The target is an ANR family transcriptional regulator from Pasteurellaceae, possibly a single domain of it. The site spans a helical surface and an adjoining loop, and the binder is an antibody Fv, numbered sequentially along each chain. All structures and binding effects here are computed predictions, not measurements.

Target sequence: MTPSAKTERQFMYKEKAEAAARCEQLGNYQQAYNLWCEAMKLATTEKQKQWCSTRANYCHTWQGKRERVR

Starting design: VH: QVQLQQSGPRLVRPSQTLSLTCAISGDSITTSGVLWSWIRQSPSRGLEWLGRTFYQDEWFDDYAVSVKSRITVNPDTSRNQFTLQLNSVTPEDTALYYCARMPMMPGYNGRNGDYWGQGTLVTVSS VL: QSALTQPASVSGSPGQSITISCTGTSSEVVNPDIVSWYQQHPDKAPKVLLYEVSRRASGVSSRFSGSKSGNTASLTISGLQAEDQADYHCSSETKKRQYVFGGGTKLTVL

Predicted complex (target, then binder):
Amino acid sequence: MTPSAKTERQFMYKEKAEAAARCEQLGNYQQAYNLWCEAMKLATTEKQKQWCSTRANYCHTWQGKRERVR
Amino acid sequence: QVQLQQSGPRLVRPSQTLSLTCAISGDSITTSGVLWSWIRQSPSRGLEWLGRTFYQDEWFDDYAVSVKSRITVNPDTSRNQFTLQLNSVTPEDTALYYCARMPMMPGYNGRNGDYWGQGTLVTVSS
Amino acid sequence: QSALTQPASVSGSPGQSITISCTGTSSEVVNPDIVSWYQQHPDKAPKVLLYEVSRRASGVSSRFSGSKSGNTASLTISGLQAEDQADYHCSSETKKRQYVFGGGTKLTVL
């Protein structure tokens, strides 16, 4: 992967992961689950992949069960 | 370096409002990904989370069920601080009060620790 | 009564390993995947050791480790040292966005 392509993928990962995090923190667990799965496909390191998997599992566990913020 | 400095009265009469302030240095109260929290501690109840506020495009709050009818946590962006208001206090509200910054998602974006104020012992008594 | 149950006290000798348990009433109420552990020395604020069962906070010694089985999380302190004598609290969050602490455990180093 070229340095430019790696930088673009890392940017896309960050944007997707931040969107997933916003949804998770507001209790939108189905949307957050989907976004974490998308972020995992963009991850460039094993640590990022494991982070996304962990968050996706958390969101799946609480999907429809935990109260949303508000 | 993030530091939280607490202030407020140490003696409050029953039925009055307890008000405490937590001033933040080394960080902004609008920092994304953190929770601005109030916790109290007493010998009989141990640590007890009271509530939190956080910023994500707007302000949100979560409050402990036990105090939800009496509590407000207010951010003040102009002074970079947040306050606890607890109405209609009784002697059972006597405790050591802490403010804290806690990460919403530990390990994400380098946030992997918390910061606590020094504590304020509040006595509710006639 | 707390939704998270800890033993009131535990003790150990320098160099030994000790384990402190934290048991939730149900995974439908308290999320066992987000248990945190705090150390509190006398007259000090709590300090986080672990997040999400086993993730060490920055600057925390690898002598502190965490695990879970079912609704029980465990904090293990290996190579016990005199300065480890403190109160230890677990915490988690409920599906109703309630942050909850366990009752605390006093660790004595003998």

Problem. VH Pro106, in CDR-H3, only grazes target Trp51. Evaluate VH P106F against the starting design: is it predicted to be a better binder, a worse binder, or equivalent?

Solution. A worse binder, by prediction, so the starting design stays. The variant cannot be placed reliably on the target. Proline's faint contact explains little, but its ring may shape the loop, or phenylalanine may be too bulky here.

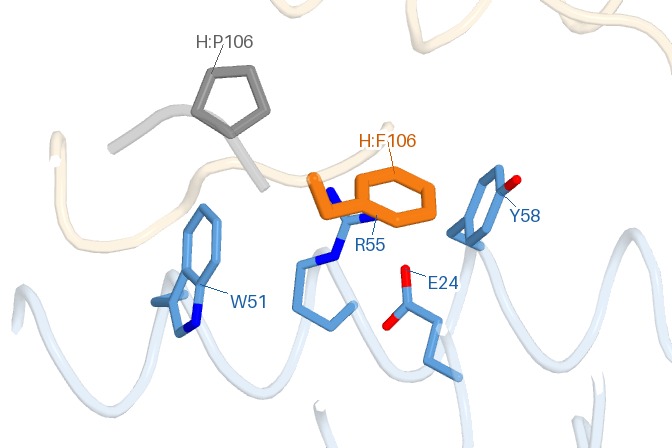
VH P106F near target Trp51, Arg55 and Tyr58, with the old side chain in gray, the new one in orange and target residues in blue. Dashes in these pictures mark polar contacts in a single prediction; a bond that most other predictions lack is treated as absent in the text.

Problem. VH Gln56, in CDR-H2, rests against target Leu26. If we swap in VH Q56E, does the modelled binder hold onto the target any differently?

Solution. Yes, it is predicted to hold on better, and this becomes the best design so far. Glu56 forms a salt bridge with target Arg22 and lies against target Gln25. VH Asp57 also gains a salt bridge to Arg22, while VH Met105 loses its contact with Gln25. Glutamate adds a negative charge with little change in size, and pairing two acids with the arginine probably accounts for the gain.

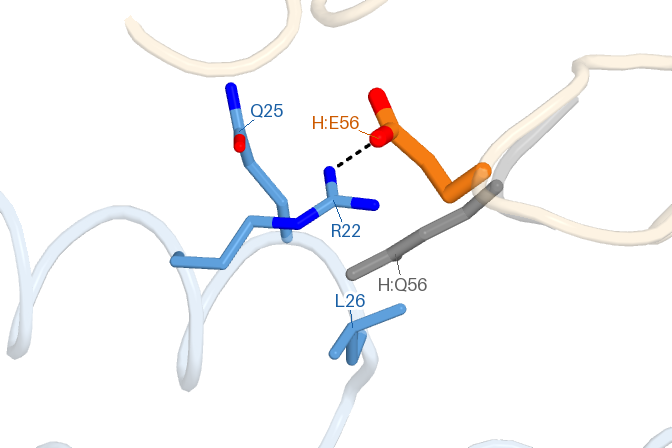
VH Q56E with target Arg22, Gln25 and Leu26.

Problem. In CDR-H2, VH Asp57 pairs with target Arg22, while VH Asp61 touches target Val69 and forms a salt bridge with Arg70. After VH D57W + D61I, is the binder expected to attach better than before?

Solution. No, it is expected to attach far less well, and both aspartates stay. No dependable binding arrangement emerges. Hydrophobic side chains cannot replace either salt bridge, a likely cost, though the two effects cannot be separated.

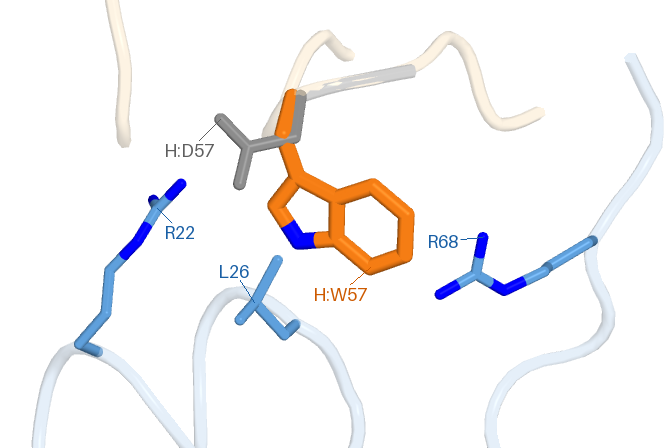
VH D57W beside target Arg22, Leu26 and Arg68.

Problem. VL Asp33, in CDR-L1, brushes target Asn57, and VL Gln98, in CDR-L3, has no consistent target contact. Does VL D33E + Q98E weaken predicted binding?

Solution. No, it strengthens predicted binding, and both mutations join VH Q56E in the best design so far. Glu33 still only brushes Asn57, and Glu98 has no regular partner on the target. Elsewhere, VL Asn31 gains a hydrogen bond to target Thr61, VL Ile34 meets target Trp62, and VL Glu93 settles against target Tyr58. VH Phe54 and Phe60 lose contact with target Arg66, as does VH Met105 with target Trp51. The benefit may come indirectly from a shift in fit, and neither mutation can be credited alone.

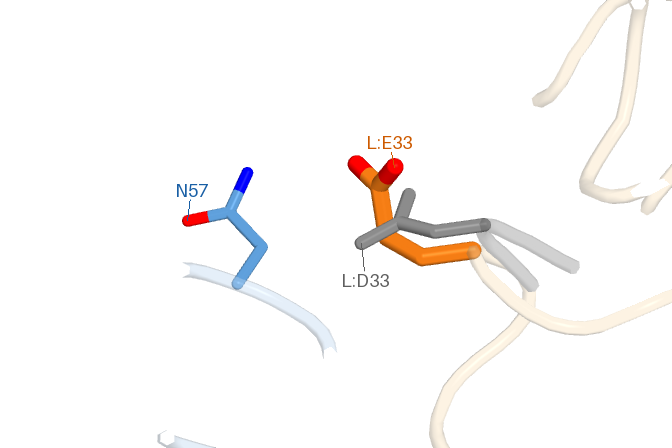
VL D33E next to target Asn57.

Problem. VH Met105, in CDR-H3, nestles against target Ala21, Glu24 and Trp36. VL Thr94, in CDR-L3, makes a backbone hydrogen bond to target Arg66. In which direction does VH M105N + VL T94Q push predicted binding?

Solution. Steeply downward, so the variant is dropped. The prediction finds no convincing complex. Asparagine is shorter and more polar than methionine and probably fits the alanine and tryptophan surface poorly, although the VL mutation may contribute too.

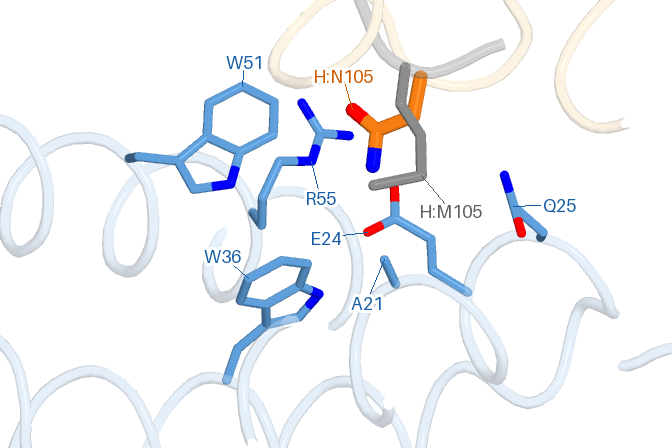
VH M105N among target Ala21, Glu24 and Trp36.

Problem. VH Tyr108, in CDR-H3, lies against target Ala21 and Trp51. VL Glu93, in CDR-L3, touches and hydrogen-bonds to target Tyr58 and forms a salt bridge with Arg66. Evaluate VH Y108I + VL E93Y: better, worse or equivalent in the prediction?

Solution. A far worse predicted binder, with no reliable placement, and the best design so far stands. Isoleucine lacks the broad ring that suits a tryptophan neighbor, and tyrosine lacks the charge that suits arginine. Either loss could be responsible.

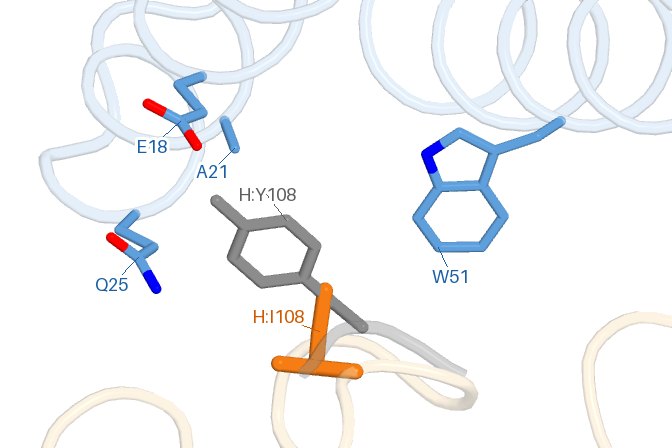
VH Y108I with target Ala21 and Trp51.

Problem. Consider VH Met105 alone, in contact with target Ala21, Glu24 and Trp36. If we swap in VH M105K, does the modelled hold on the target change?

Solution. Yes, the binder is predicted to lose much of its hold, so methionine stays. The new contacts are uncertain. Lysine is similarly long and might seem a partner for Glu24, but the cost of tucking a charge against a largely nonpolar patch probably outweighs any attraction.

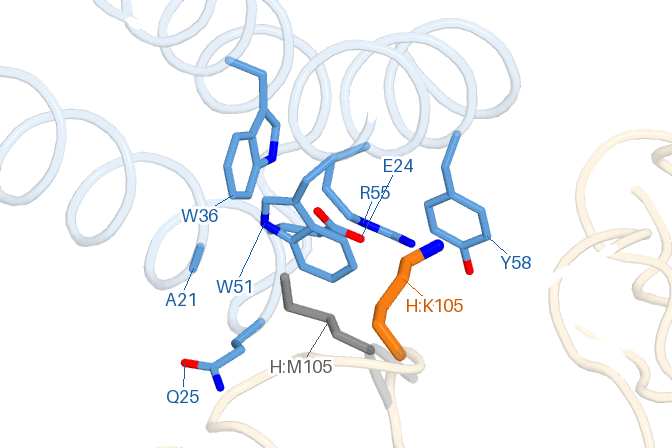
VH M105K surrounded by target Ala21, Glu24, Trp36 and Arg55.

Problem. VH Pro106 lightly touches target Trp51. VL Arg97, in CDR-L3, hydrogen-bonds to the backbone of target Arg66 and Glu67 and lies along Arg66 and Arg68, close to the latter's like charge. After VH P106S + VL R97D, is the binder expected to attach better?

Solution. No, predicted attachment is much poorer, and neither mutation is kept. The binder has no well-defined position. Aspartate removes the like-charge pairing, but its side chain cannot donate arginine's hydrogen bonds. Serine may also loosen CDR-H3.

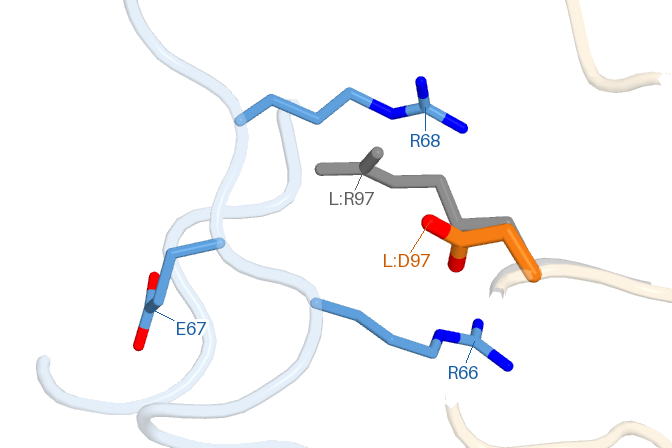
VL R97D alongside target Arg66, Glu67 and Arg68.

Problem. Now take VL Arg97 by itself, with its hydrogen bonds to the target loop's backbone and its contacts with target Arg66 and Arg68. Does VL R97E weaken predicted binding?

Solution. Yes, by a large margin, and arginine is retained. Glu97 touches Arg66 and forms a salt bridge with it, but the backbone hydrogen bonds and the Arg68 contact disappear, as does the bond from VL Asn31 to target Thr61. Arginine's reach and hydrogen bond donors appear to be worth more here than a complementary charge.

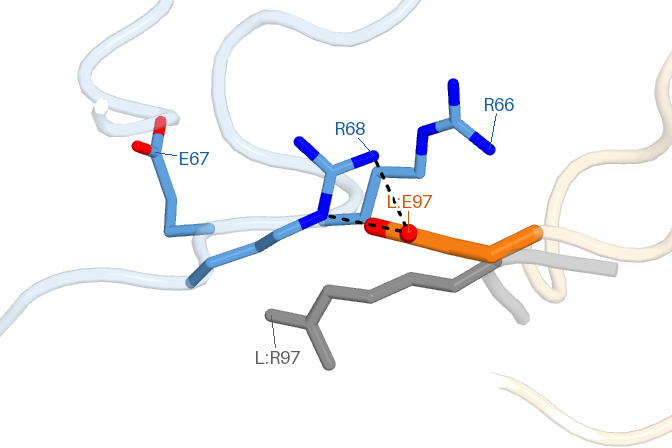
VL R97E with target Arg66, Glu67 and Arg68.

Problem. VH Asp57 forms a salt bridge with target Arg22, and VL Glu33 just reaches target Asn57. In which direction does VH D57W + VL E33R push computed binding?

Solution. Far downward, leaving the best design so far unchanged. No trustworthy complex is found. Both variants containing VH D57W fare badly, which suggests that the bridge to Arg22 matters, but each carries a second mutation, here a charge reversal that could also do harm.

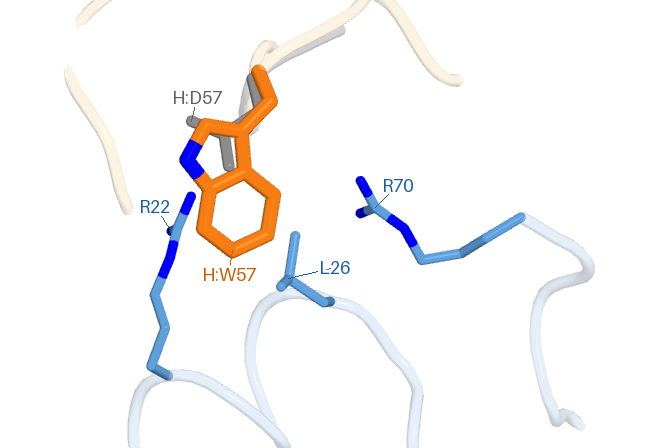
VH D57W near target Arg22, Leu26 and Arg70.

Problem. VL Glu93 links target Tyr58 and Arg66 through a hydrogen bond and a salt bridge. Evaluate VL E93F: is the predicted binder better, worse or equivalent?

Solution. Far worse in the prediction, so glutamate stays. The variant's contacts cannot be assigned with confidence. Phenylalanine could in principle stack on tyrosine, but it can make neither polar bond and needs more room. This single mutation suggests that the position calls for an acid despite its aromatic neighbor.

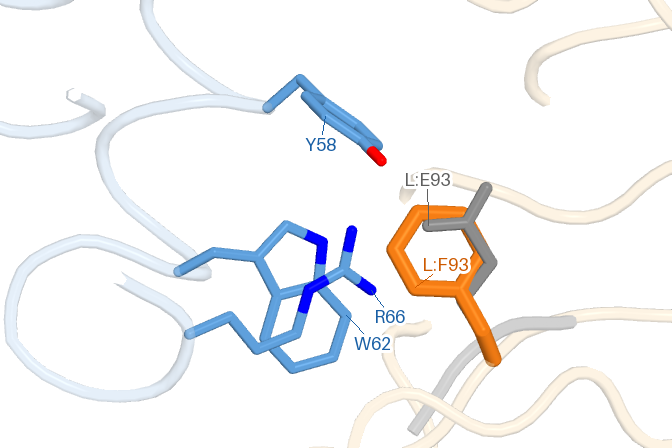
VL E93F among target Tyr58, Trp62 and Arg66.

Problem. VH Glu56 and Asp57 both pair with target Arg22, and Glu56 also touches target Gln25. If we swap in VH E56Y + D57E, does the modelled binder hold on any differently?

Solution. Yes, its predicted hold is much weaker, with no clear binding arrangement, and the variant is set aside. Tyrosine removes the charge that helped at position 56, while the longer acid at 57 may misplace the remaining one. Their shares of the loss are unknown.

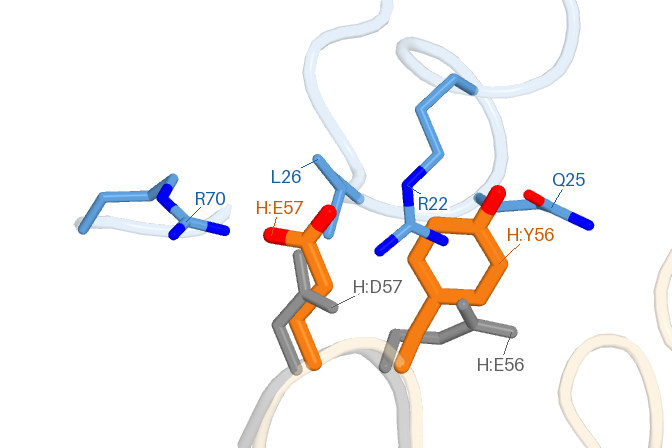
VH E56Y + D57E with target Arg22, Gln25 and Leu26.

Problem. VH Ser32, in CDR-H1, skims target Arg22 and Gln25, while VL Lys95, in CDR-L3, leans on target Trp62. After VH S32D + VL K95Q, is the binder expected to attach better than before?

Solution. No, it is expected to attach far less well, and both mutations are discarded. Without a reliable complex, the cause is unclear. Glutamine may cover the tryptophan ring less well than lysine's long chain does, or aspartate may fit poorly despite the nearby arginine.

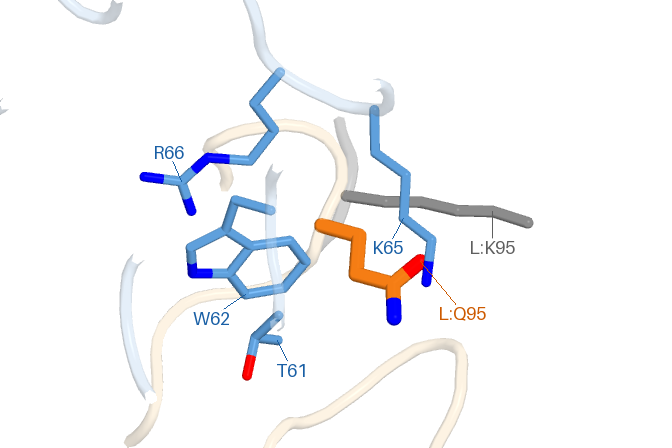
VL K95Q beside target Thr61, Trp62 and Lys65.

Problem. VH Phe60, in CDR-H2, rests on target Arg68, and VH Met105 on target Ala21, Glu24 and Trp36. Does VH F60Y + M105T weaken predicted binding?

Solution. Yes, greatly, and the best design so far remains. The binder's placement is uncertain. Short, branched threonine probably cannot span the patch that methionine covers, although an effect of tyrosine's added hydroxyl cannot be excluded.

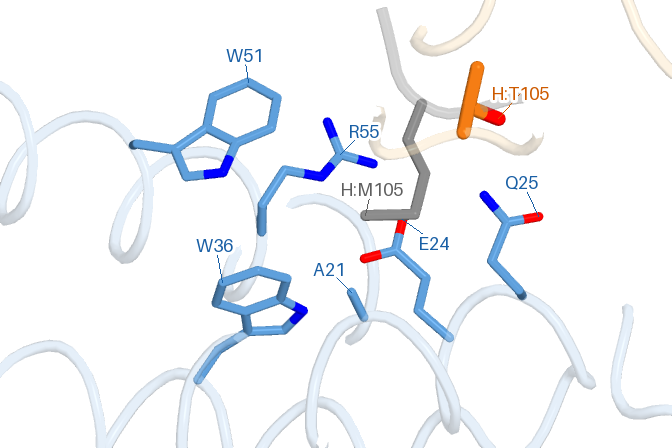
VH M105T near target Ala21, Glu24 and Trp36.

Problem. VH Met105 contacts target Ala21, Glu24 and Trp36, while VL Glu93 engages target Tyr58 and Arg66. In which direction does VH M105N + VL E93P push computed binding?

Solution. Sharply downward, with no credible complex, so the variant is not carried forward. Both positions are sensitive when mutated alone to other residues. Asparagine likely gives up nonpolar contact, while proline removes the acid and may distort CDR-L3.

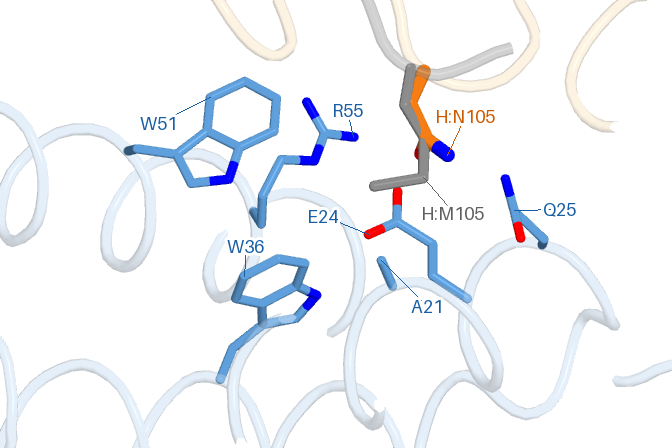
VH M105N with target Ala21, Glu24, Trp36 and Trp51.

The best design overall carries VH Q56E + VL D33E + VL Q98E. It is predicted to bind far better than the starting design, with moderate confidence in the modelled interface.

Final design: VH: QVQLQQSGPRLVRPSQTLSLTCAISGDSITTSGVLWSWIRQSPSRGLEWLGRTFYEDEWFDDYAVSVKSRITVNPDTSRNQFTLQLNSVTPEDTALYYCARMPMMPGYNGRNGDYWGQGTLVTVSS VL: QSALTQPASVSGSPGQSITISCTGTSSEVVNPEIVSWYQQHPDKAPKVLLYEVSRRASGVSSRFSGSKSGNTASLTISGLQAEDQADYHCSSETKKREYVFGGGTKLTVL

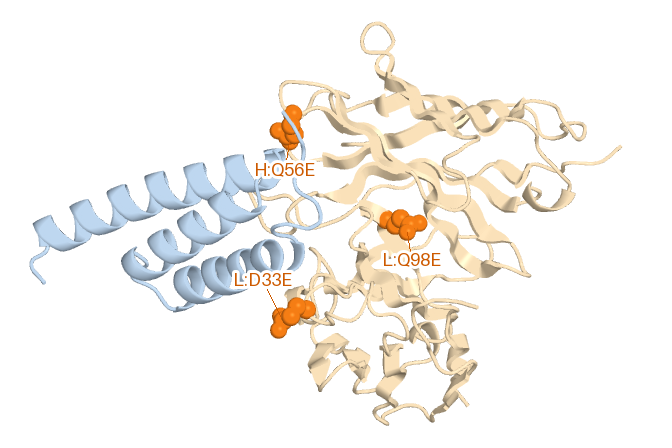
The whole final complex, with the target in pale blue, the binder in pale orange and side chains that differ from the start as orange spheres.

For this target, the predictions favor acids placed against particular arginines: VH Glu56 and Asp57 at target Arg22, and VL Glu93 at target Arg66, where it also bonds to Tyr58. They favor a long, uncharged methionine at VH 105 against target Ala21 and Trp36, and arginine at VL 97 to hydrogen-bond with the target loop's backbone. Glutamates at VL 33 and 98 are favored as a pair, and proline at VH 106 is worth keeping despite its slight contact.

VH Tyr108 on target Trp51, VL Lys95 on target Trp62 and VH Phe60 on target Arg68 supply broad or long contact surfaces, though none is tested alone. Salt bridges from VL Glu52 to target Arg55 and from VH Asp62 to target Arg68 are modelled but untested.

The predictions argue against lysine at VH 105, and probably short polar residues there too, and against trading the acids at VL 93 or, less certainly, VH 56 and 57 for aromatic rings. They also disfavor an acid at VL 97, however inviting the target's nearby positive charges look.